User: How can an antibody grip a surface where acidic side chains, which prefer to stay in water, sit beside greasy tyrosines and leucines? My target is a bacterial restriction endonuclease domain-containing protein.

Target sequence: MDVPTATQFAICIRSDDPDLLTPRKIYQILPDTSAARSSYLRVVDNEGEDYLYPSQCFIRVEFAPDIERVLLQVP

Starting antibody Fv: VH: EVQLVQSGAEVKKPGESLKISCKGSGYNFNDHPIGWVRQMPGEGLEWLGIINPLFSKTKYSPSFQGQVTISVDKSINTAYLHWSSLKASDTAMYFCARTRKGVRSNGFSKVYFDPWGQGTLVTVSS VL: EIQMTQSPSTLSASVGDRVTITCRASQSISKYLAWYQQKPGKAPKLLIYKASNLQSGVPSRFSASGSGTEFTLTISGLQPDDFATYYCQQAYSTPFAFGQGTKVEIK

Structure prediction before any mutation:
């Protein structure tokens, strides 16, 4: 049985544009190796699209799989 | 507040070089590409090109490829548009504009411009 | 490259009118279209992104719709501040392109 690639999450701790990222909100992080080399995270923002944001604006968090599933289904 | 402030109007002769500037403030300069747009007198908007300051990566409109150079100086949060040899047909208003959202990896897609600089009028008299 | 065509080129209207501007792309651009307003001697201002989303600070009398190749901008209840030139821009891929513009004039 294949285990899905873990989807990562982070809490925004600083935002330069509150319309796009809200402090204390949980965000989905997508894999991006070039972003990681530049200290950026690929984040699905408040508009539902993935962009590169500075990694220092976030704290990574891990959730139990059932919690992750619920978070990915919230509109 | 996010602002782009451009250098002042220029009056030049054909064959002269020119570098106009666009200084960003109120945001992290490396987080947003800068585009350049030309508006010839009484005409519409033409996209010239765009630069990603994070990687110093540029893309030019095919119509302007080789005619202008777009660059940045990240230490002073400034983008440049540079001609090595001006022509009378270069007479126009030139705008810089920041992408509304940040970088999308090493490509340029889903690009909307907000805010814009105030414009730099370049007059090249023959 | 993707070409953008606006219609009409010029539009005469009165305060209070409902006006509609159309923009067509030479190939599908999905929803990746912006609308800008430009007044004489001023820089363009972003009104609409992603075909229908109002930029912050833009009055609600502005609305827009469309996808694929055909897009519209509507001003419901035209105000004196709305007499300007309007441009669409495909945001799908480089080279980015603007429509030729639509000038909205007082009649």
């Amino acid at each position: 049985m294949d285990v899905p690639t873990a989807t990562q999450f982070a809490i925004c701790i600083r935002s330069d544009d509150p319309d796009l990222l809200t402090p204390r909100k949980i965000y989905q992080i997508l894999p991006d190796t070039s972003a990681a080399r530049s200290s950026y995270l690929r984040v699905v923002d408040n508009e539902g699209e993935d962009y590169l944001y500075p990694s220092q604006c976030f704290i990574r968090v891990e959730f139990a799989p059932d919690i992750e599933r619920v978070l990915l289904q919230v509109p | 507040e996010v602002q782009l402030v451009q250098s002042g109007a220029e009056v030049k002769k054909p064959g002269e070089s020119l570098k106009i500037s666009c200084k960003g403030s109120g945001y992290n300069f490396n987080d947003h590409p800068i585009g350049w747009v030309r508006q010839m007198p009484g005409e519409g908007l033409e996209w010239l090109g765009i630069i990603n300051p994070l990687f110093s990566k540029t893309k030019y409109s095919p119509s302007f490829q080789g005619q202008v150079t777009i660059s940045v100086d990240k230490s002073i949060n400034t983008a440049y548009l540079h001609w090595s040899s001006l022509k009378a047909s270069d007479t126009a208003m030139y705008f810089c504009a920041r992408t509304r959202k940040g970088v999308r990896s090493n490509g340029f897609s889903k690009v909307y411009f907000d805010p814009w600089g105030q414009g730099t009028l370049v007059t090249v008299s023959s | 490259e993707i070409q953008m065509t606006q219609s009409p080129s010029t539009l005469s209207a009165s305060v209070g009118d409902r006006v509609t501007i159309t923009c067509r792309a030479s190939q599908s651009i999905s929803k990746y279209l912006a609308w800008y307003q430009q007044k004489p001697g001023k820089a363009p201002k972003l009104l609409i992104y992603k075909a229908s989303n109002l930029q912050s600070g833009v009055p609600s009398r502005f609305s827009a719709s469309g996808s694929g190749t055909e897009f519209t901008l509507t001003i419901s209840g035209l105000q004196p501040d709305d007499f300007a030139t309007y441009y669409c821009q495909q945001a799908y891929s480089t080279p980015f392109a603007f429509g030729q513009g639509t000038k909205v004039e007082i009649k």

Model: It has to cover nonpolar surface while replacing the water that polar groups lose. Every structure and binding outcome here is computed, not measured. HC and LC mark the antibody's heavy and light chains, each numbered sequentially. Each design is compared with the parent sequence, the best so far, which at the outset has no reliably predicted position on the target.

User: Is HC Leu54→Tyr worth synthesizing if my goal is tighter binding?

Model: Probably not; predicted binding looks unchanged. This puts a larger, aromatic side chain in CDR-H2, but neither version docks convincingly, so there are no contacts to compare.

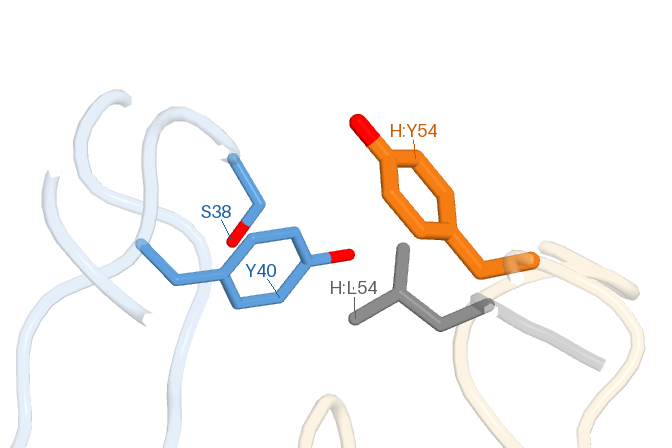
HC Leu54→Tyr near target Ser38 and Tyr40, with the old side chain gray, the new one orange and target residues blue. The close-ups each come from a single predicted structure, whose polar contacts are dashed; the description keeps to bonds found in a majority of the models.

User: True or false: HC Gly102→Asn would boost affinity.

Model: False; predicted affinity goes down. CDR-H3 gains a polar amide where it had no side chain. With neither complex well defined, the cause is unclear.

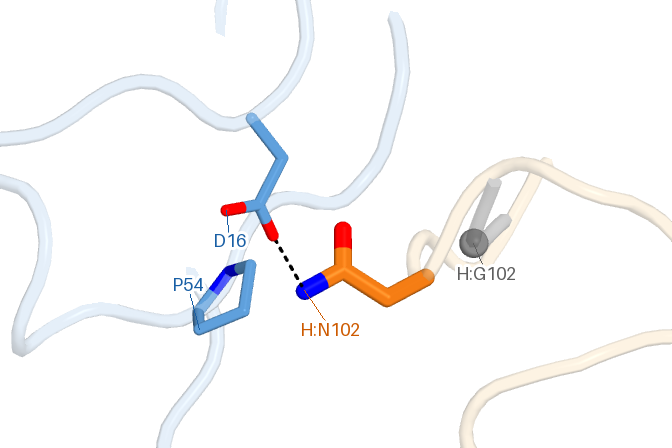
HC Gly102→Asn near target Asp16 and Pro54, with the old binder laid onto the new pose.

User: How would HC Lys101→Leu with HC Val103→Trp change engagement?

Model: They leave modelled engagement about the same. CDR-H3 loses a charge and gains hydrophobic bulk, yet still finds no settled placement.

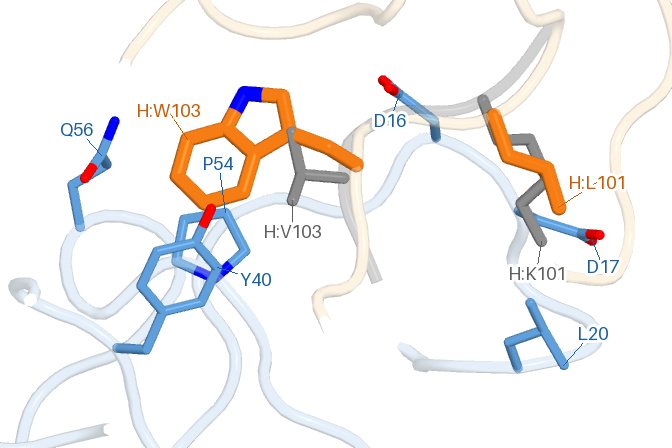
HC Lys101→Leu and Val103→Trp near target Asp16, Leu20 and Tyr40, with the old binder laid onto the new pose.

User: Does HC Gly102→Met improve binding?

Model: No, it makes predicted binding worse. Docking stays uncertain with this flexible, nonpolar side chain, so contacts cannot explain the drop.

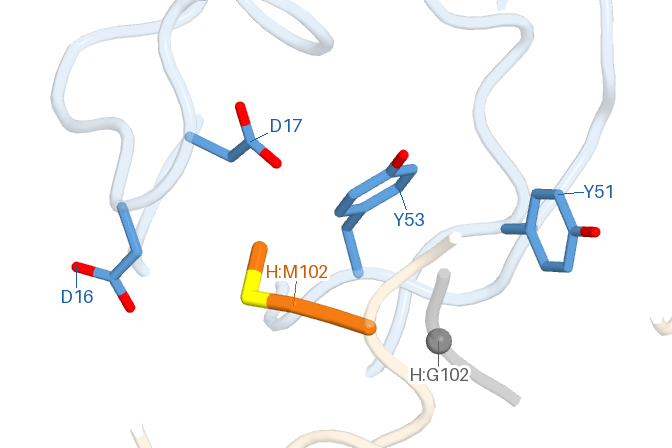
HC Gly102→Met near target Asp16, Asp17, Tyr51 and Tyr53.

User: Does HC Asp31→Glu with HC Gly102→Asn compromise binding relative to the parent sequence?

Model: Yes, the pair is predicted to compromise it, again without a dependable pose. Asn102 is also unfavorable alone, and lengthening the CDR-H1 acid does not rescue it.

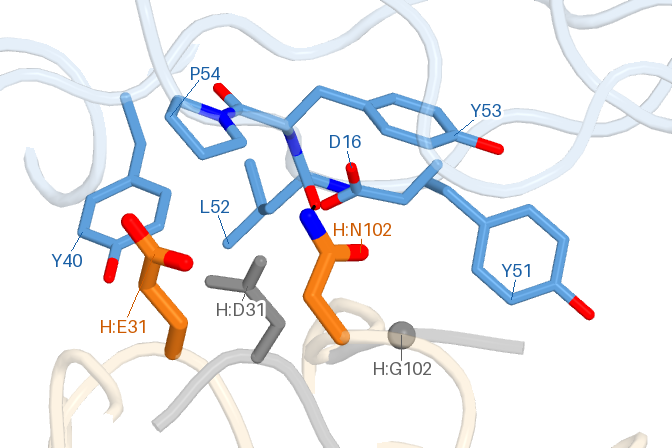
HC Asp31→Glu and Gly102→Asn near target Asp16, Tyr40 and Tyr51 through Pro54.

User: Is HC Gly102→His worth making for tighter binding?

Model: Yes, likely so: predicted binding improves, and this becomes the parent sequence. A defined complex now emerges, with HC His102 resting against target Tyr53 and Pro54. Since Asn and Met both fare worse than Gly, filling space seems insufficient; a flat ring may suit these cyclic neighbors better.

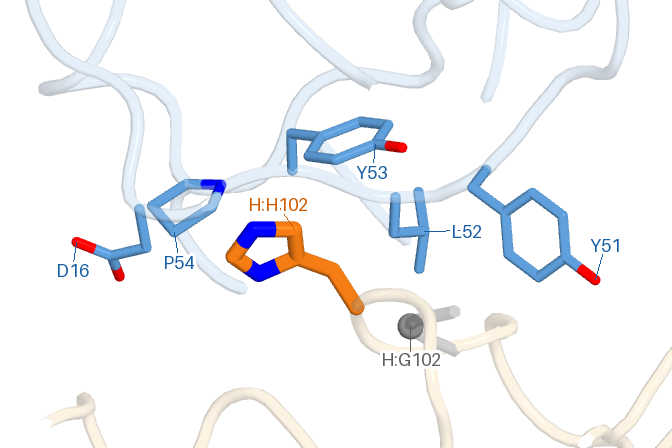
HC Gly102→His near target Asp16 and Tyr51 through Pro54.

User: True or false: HC Ser109→Asp would raise affinity.

Model: False; computed affinity falls. This CDR-H3 serine only grazes target Tyr51, yet with Asp the docking becomes uncertain. An added negative charge may be unwelcome near so acidic a surface.

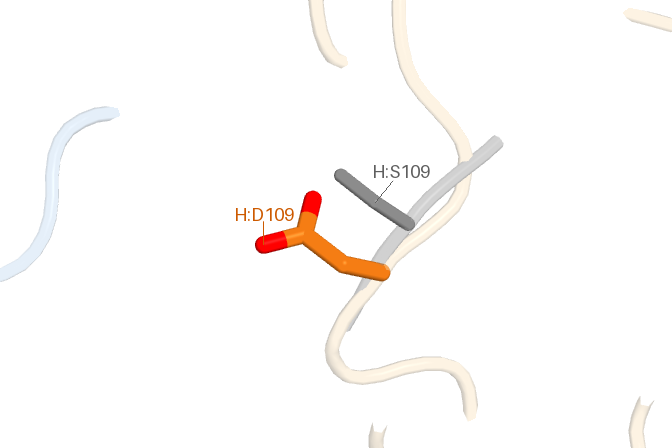
HC Ser109→Asp, with no target residue close enough to draw.

User: What would HC Asn28→Ala with LC Tyr49→Asn do to engagement?

Model: They weaken predicted engagement, and the pose loses definition. HC Asn28 in CDR-H1 has no lasting target contact, whereas the framework residue LC Tyr49 lies against target Glu47 and hydrogen-bonds to it. Losing tyrosine's reach is the likelier cause, though neither mutation is tested alone.

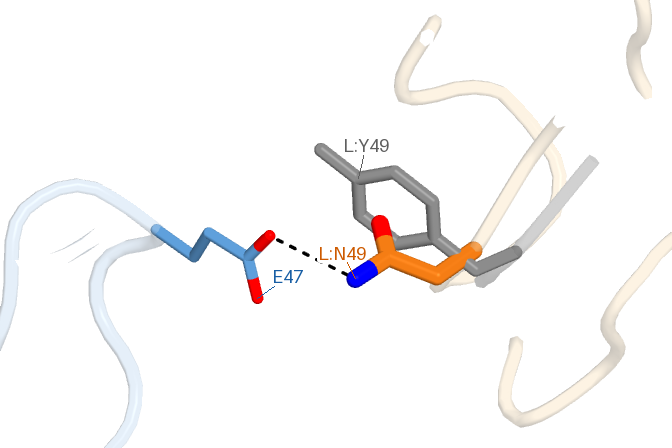
LC Tyr49→Asn near target Glu47.

User: Does HC Arg104→Met improve binding?

Model: No, binding is expected to worsen. HC Arg104 in CDR-H3 hydrogen-bonds to the backbone of target Asp50 and leans on Tyr51, though it sits near the like charge of target Arg42. Met removes that repulsion but also the hydrogen-bond donor, which may be why no clear pose remains.

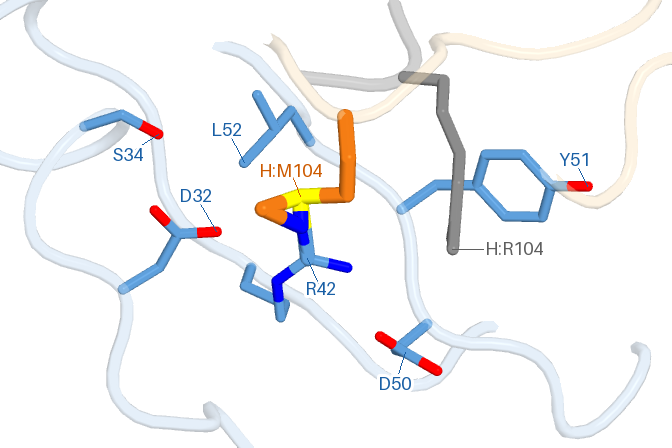
HC Arg104→Met near target Arg42, Asp50 and Tyr51.

User: Does HC Val103→Asp compromise binding?

Model: Yes, severely, in the prediction. HC Val103 nestles against target Tyr40 and Leu52, and its backbone hydrogen-bonds to that of Leu52. With Asp, the antibody has no reliable placement. Burying a carboxylate on this greasy patch probably costs too much hydration.

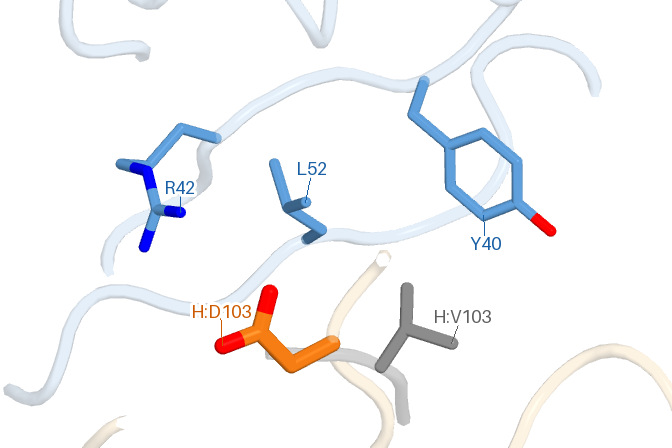
HC Val103→Asp near target Tyr40, Arg42 and Leu52.

User: Is a design with HC Lys101→Thr and HC Arg104→Lys worth synthesizing?

Model: Yes, likely worth it: predicted binding improves greatly, and both mutations enter the parent sequence. HC Lys101 touches target Leu20 and Tyr51 and forms salt bridges with Asp45 and Glu47; Thr keeps only the Tyr51 contact. HC Lys104 retains arginine's hold on the target's Asp50 backbone and Tyr51, without the close approach to Arg42.

Nearby, HC His102 gains contact with target Tyr51 and a hydrogen bond to the Leu52 backbone, while HC Ser105 switches its hydrogen bond from target Arg42 to Asp32. HC Lys110 loses a backbone hydrogen bond to target Tyr51, and LC Tyr49 stops packing against target Glu47. Better seating of the loop and less repulsion may outweigh the lost salt bridges, but neither mutation can take the credit alone.

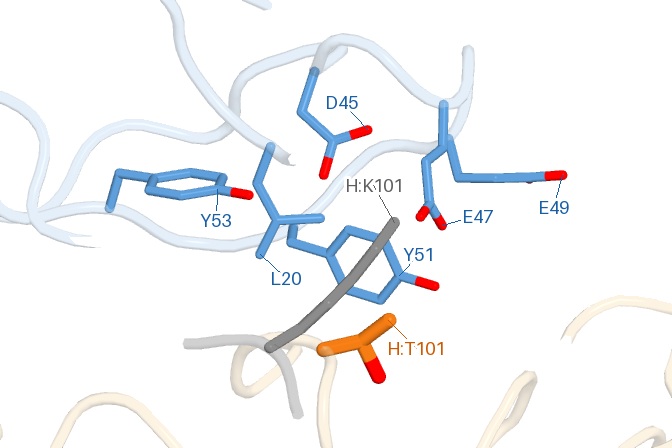
HC Lys101→Thr near target Leu20, Asp45, Glu47 and Tyr51.

User: True or false: HC Val103→Tyr would boost affinity.

Model: False; predicted affinity drops sharply. Valine's packing and backbone pairing with target Leu52 give way to an undefined complex. Tyr may be too bulky to let the backbones meet. Together with the Asp result, this suggests a need for something compact and nonpolar.

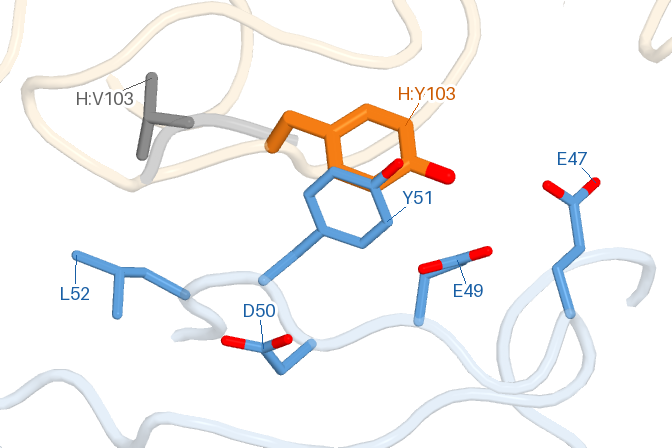
HC Val103→Tyr near target Glu49 through Leu52, with the variant laid onto the earlier design's pose.

User: How would HC His102→Tyr change engagement?

Model: It weakens modelled engagement. Tyr still lies against target Tyr51 and Tyr53 and also reaches Leu20, but lacks histidine's hydrogen bond to the Leu52 backbone. HC Arg100 also loses a salt bridge with target Asp19. A ring alone seems insufficient; histidine's smaller size and well-placed nitrogen probably matter.

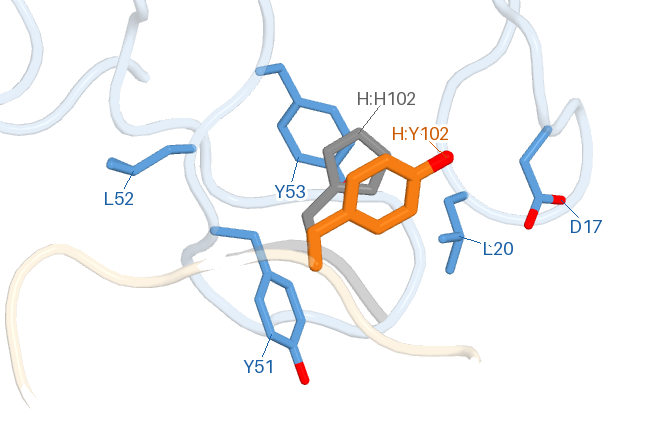
HC His102→Tyr near target Leu20, Tyr51, Leu52 and Tyr53.

User: Does HC His32→Lys improve binding?

Model: Yes, it is predicted to, and it joins the parent sequence. The CDR-H1 histidine has no consistent partner, while the longer, positively charged Lys forms a salt bridge with target Asp16. Bridges also appear from HC Lys104 to target Glu49 and from LC Lys50 to target Glu47. Better charge matching plausibly explains the gain.

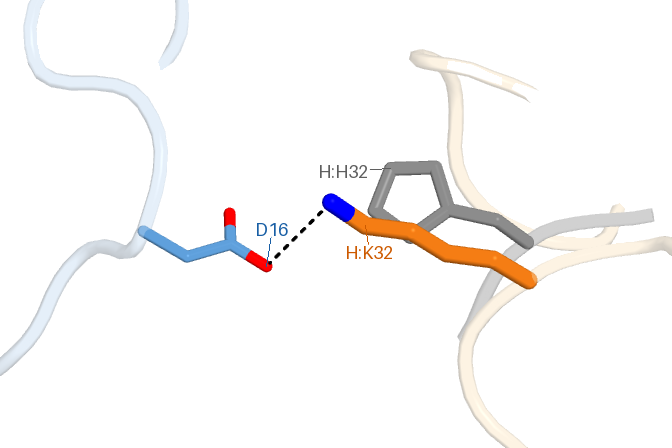
HC His32→Lys near target Asp16.

User: Does HC Lys110→Asn compromise binding relative to the parent sequence?

Model: No, predicted binding roughly matches it, so the parent sequence stays. In CDR-H3, lysine's packing and salt bridge with target Glu49 become hydrogen bonds to Glu49 and Tyr51. HC Lys32 gains a bridge to target Asp17, HC Arg100 shifts its bridge from Asp17 to Glu47, and LC Tyr32 hydrogen-bonds to target Glu49. Meanwhile HC Lys104 and LC Lys50 lose their bridges, so the exchanges appear to cancel.

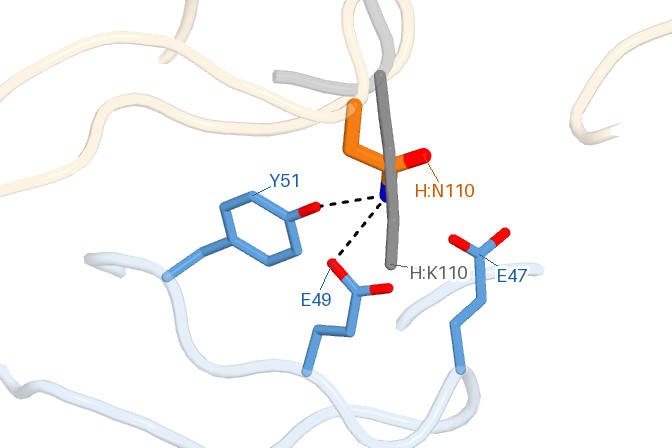
HC Lys110→Asn near target Glu47, Glu49 and Tyr51.

User: Is LC Asn53→Thr worth synthesizing for tighter binding?

Model: Probably not; computed binding looks unchanged, and the mutation is not kept. Neither small polar residue holds a contact with the target from this CDR-L2 position.

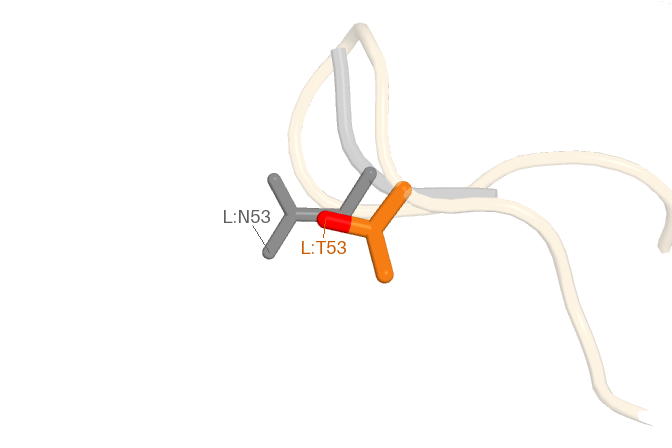
LC Asn53→Thr, with no target residue close enough to draw.

User: Which design comes out best overall?

Model: The one carrying HC His32→Lys, Lys101→Thr, Gly102→His and Arg104→Lys. It is predicted to bind far better than the start, with a confidently modelled interface.

Final sequence: VH: EVQLVQSGAEVKKPGESLKISCKGSGYNFNDKPIGWVRQMPGEGLEWLGIINPLFSKTKYSPSFQGQVTISVDKSINTAYLHWSSLKASDTAMYFCARTRTHVKSNGFSKVYFDPWGQGTLVTVSS VL: EIQMTQSPSTLSASVGDRVTITCRASQSISKYLAWYQQKPGKAPKLLIYKASNLQSGVPSRFSASGSGTEFTLTISGLQPDDFATYYCQQAYSTPFAFGQGTKVEIK

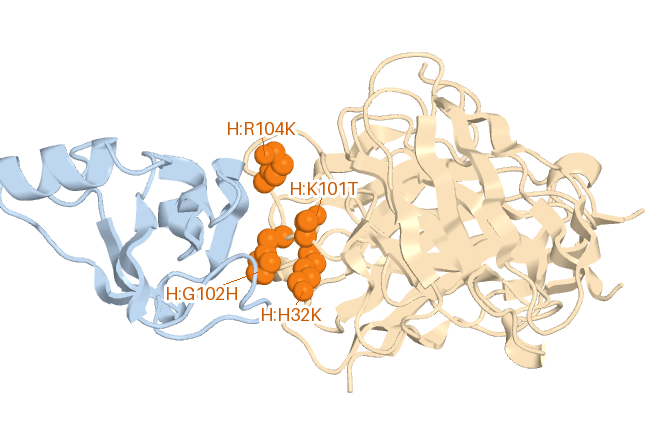
The whole final complex, with the target pale blue, the binder pale orange and side chains that differ from the start as orange spheres.

User: What does this target want from a binder?

Model: The predictions favor a CDR-H3 lying along the target strand from Asp50 to Pro54, combining packing with hydrogen bonds to its backbone. That means histidine's small polar ring at HC 102, compact nonpolar valine at HC 103, and a positive hydrogen-bond donor at HC 104, best as Lys alongside HC Thr101.

Around this core, they favor positive side chains facing the target's acids: HC Lys32 with Asp16, HC Arg100 with Asp17, and LC Lys50 with Glu47. At HC 110, either Lys or Asn can serve target Glu49. HC Leu54 and Phe55 add nonpolar cover over target Tyr40 and Leu52, respectively.

They disfavor Asp at HC 103 or 109, Tyr at HC 103, Met at HC 104, and Asn, Met or Tyr at HC 102. Charge pairing appears most useful when it preserves the loop's close fit to the strand.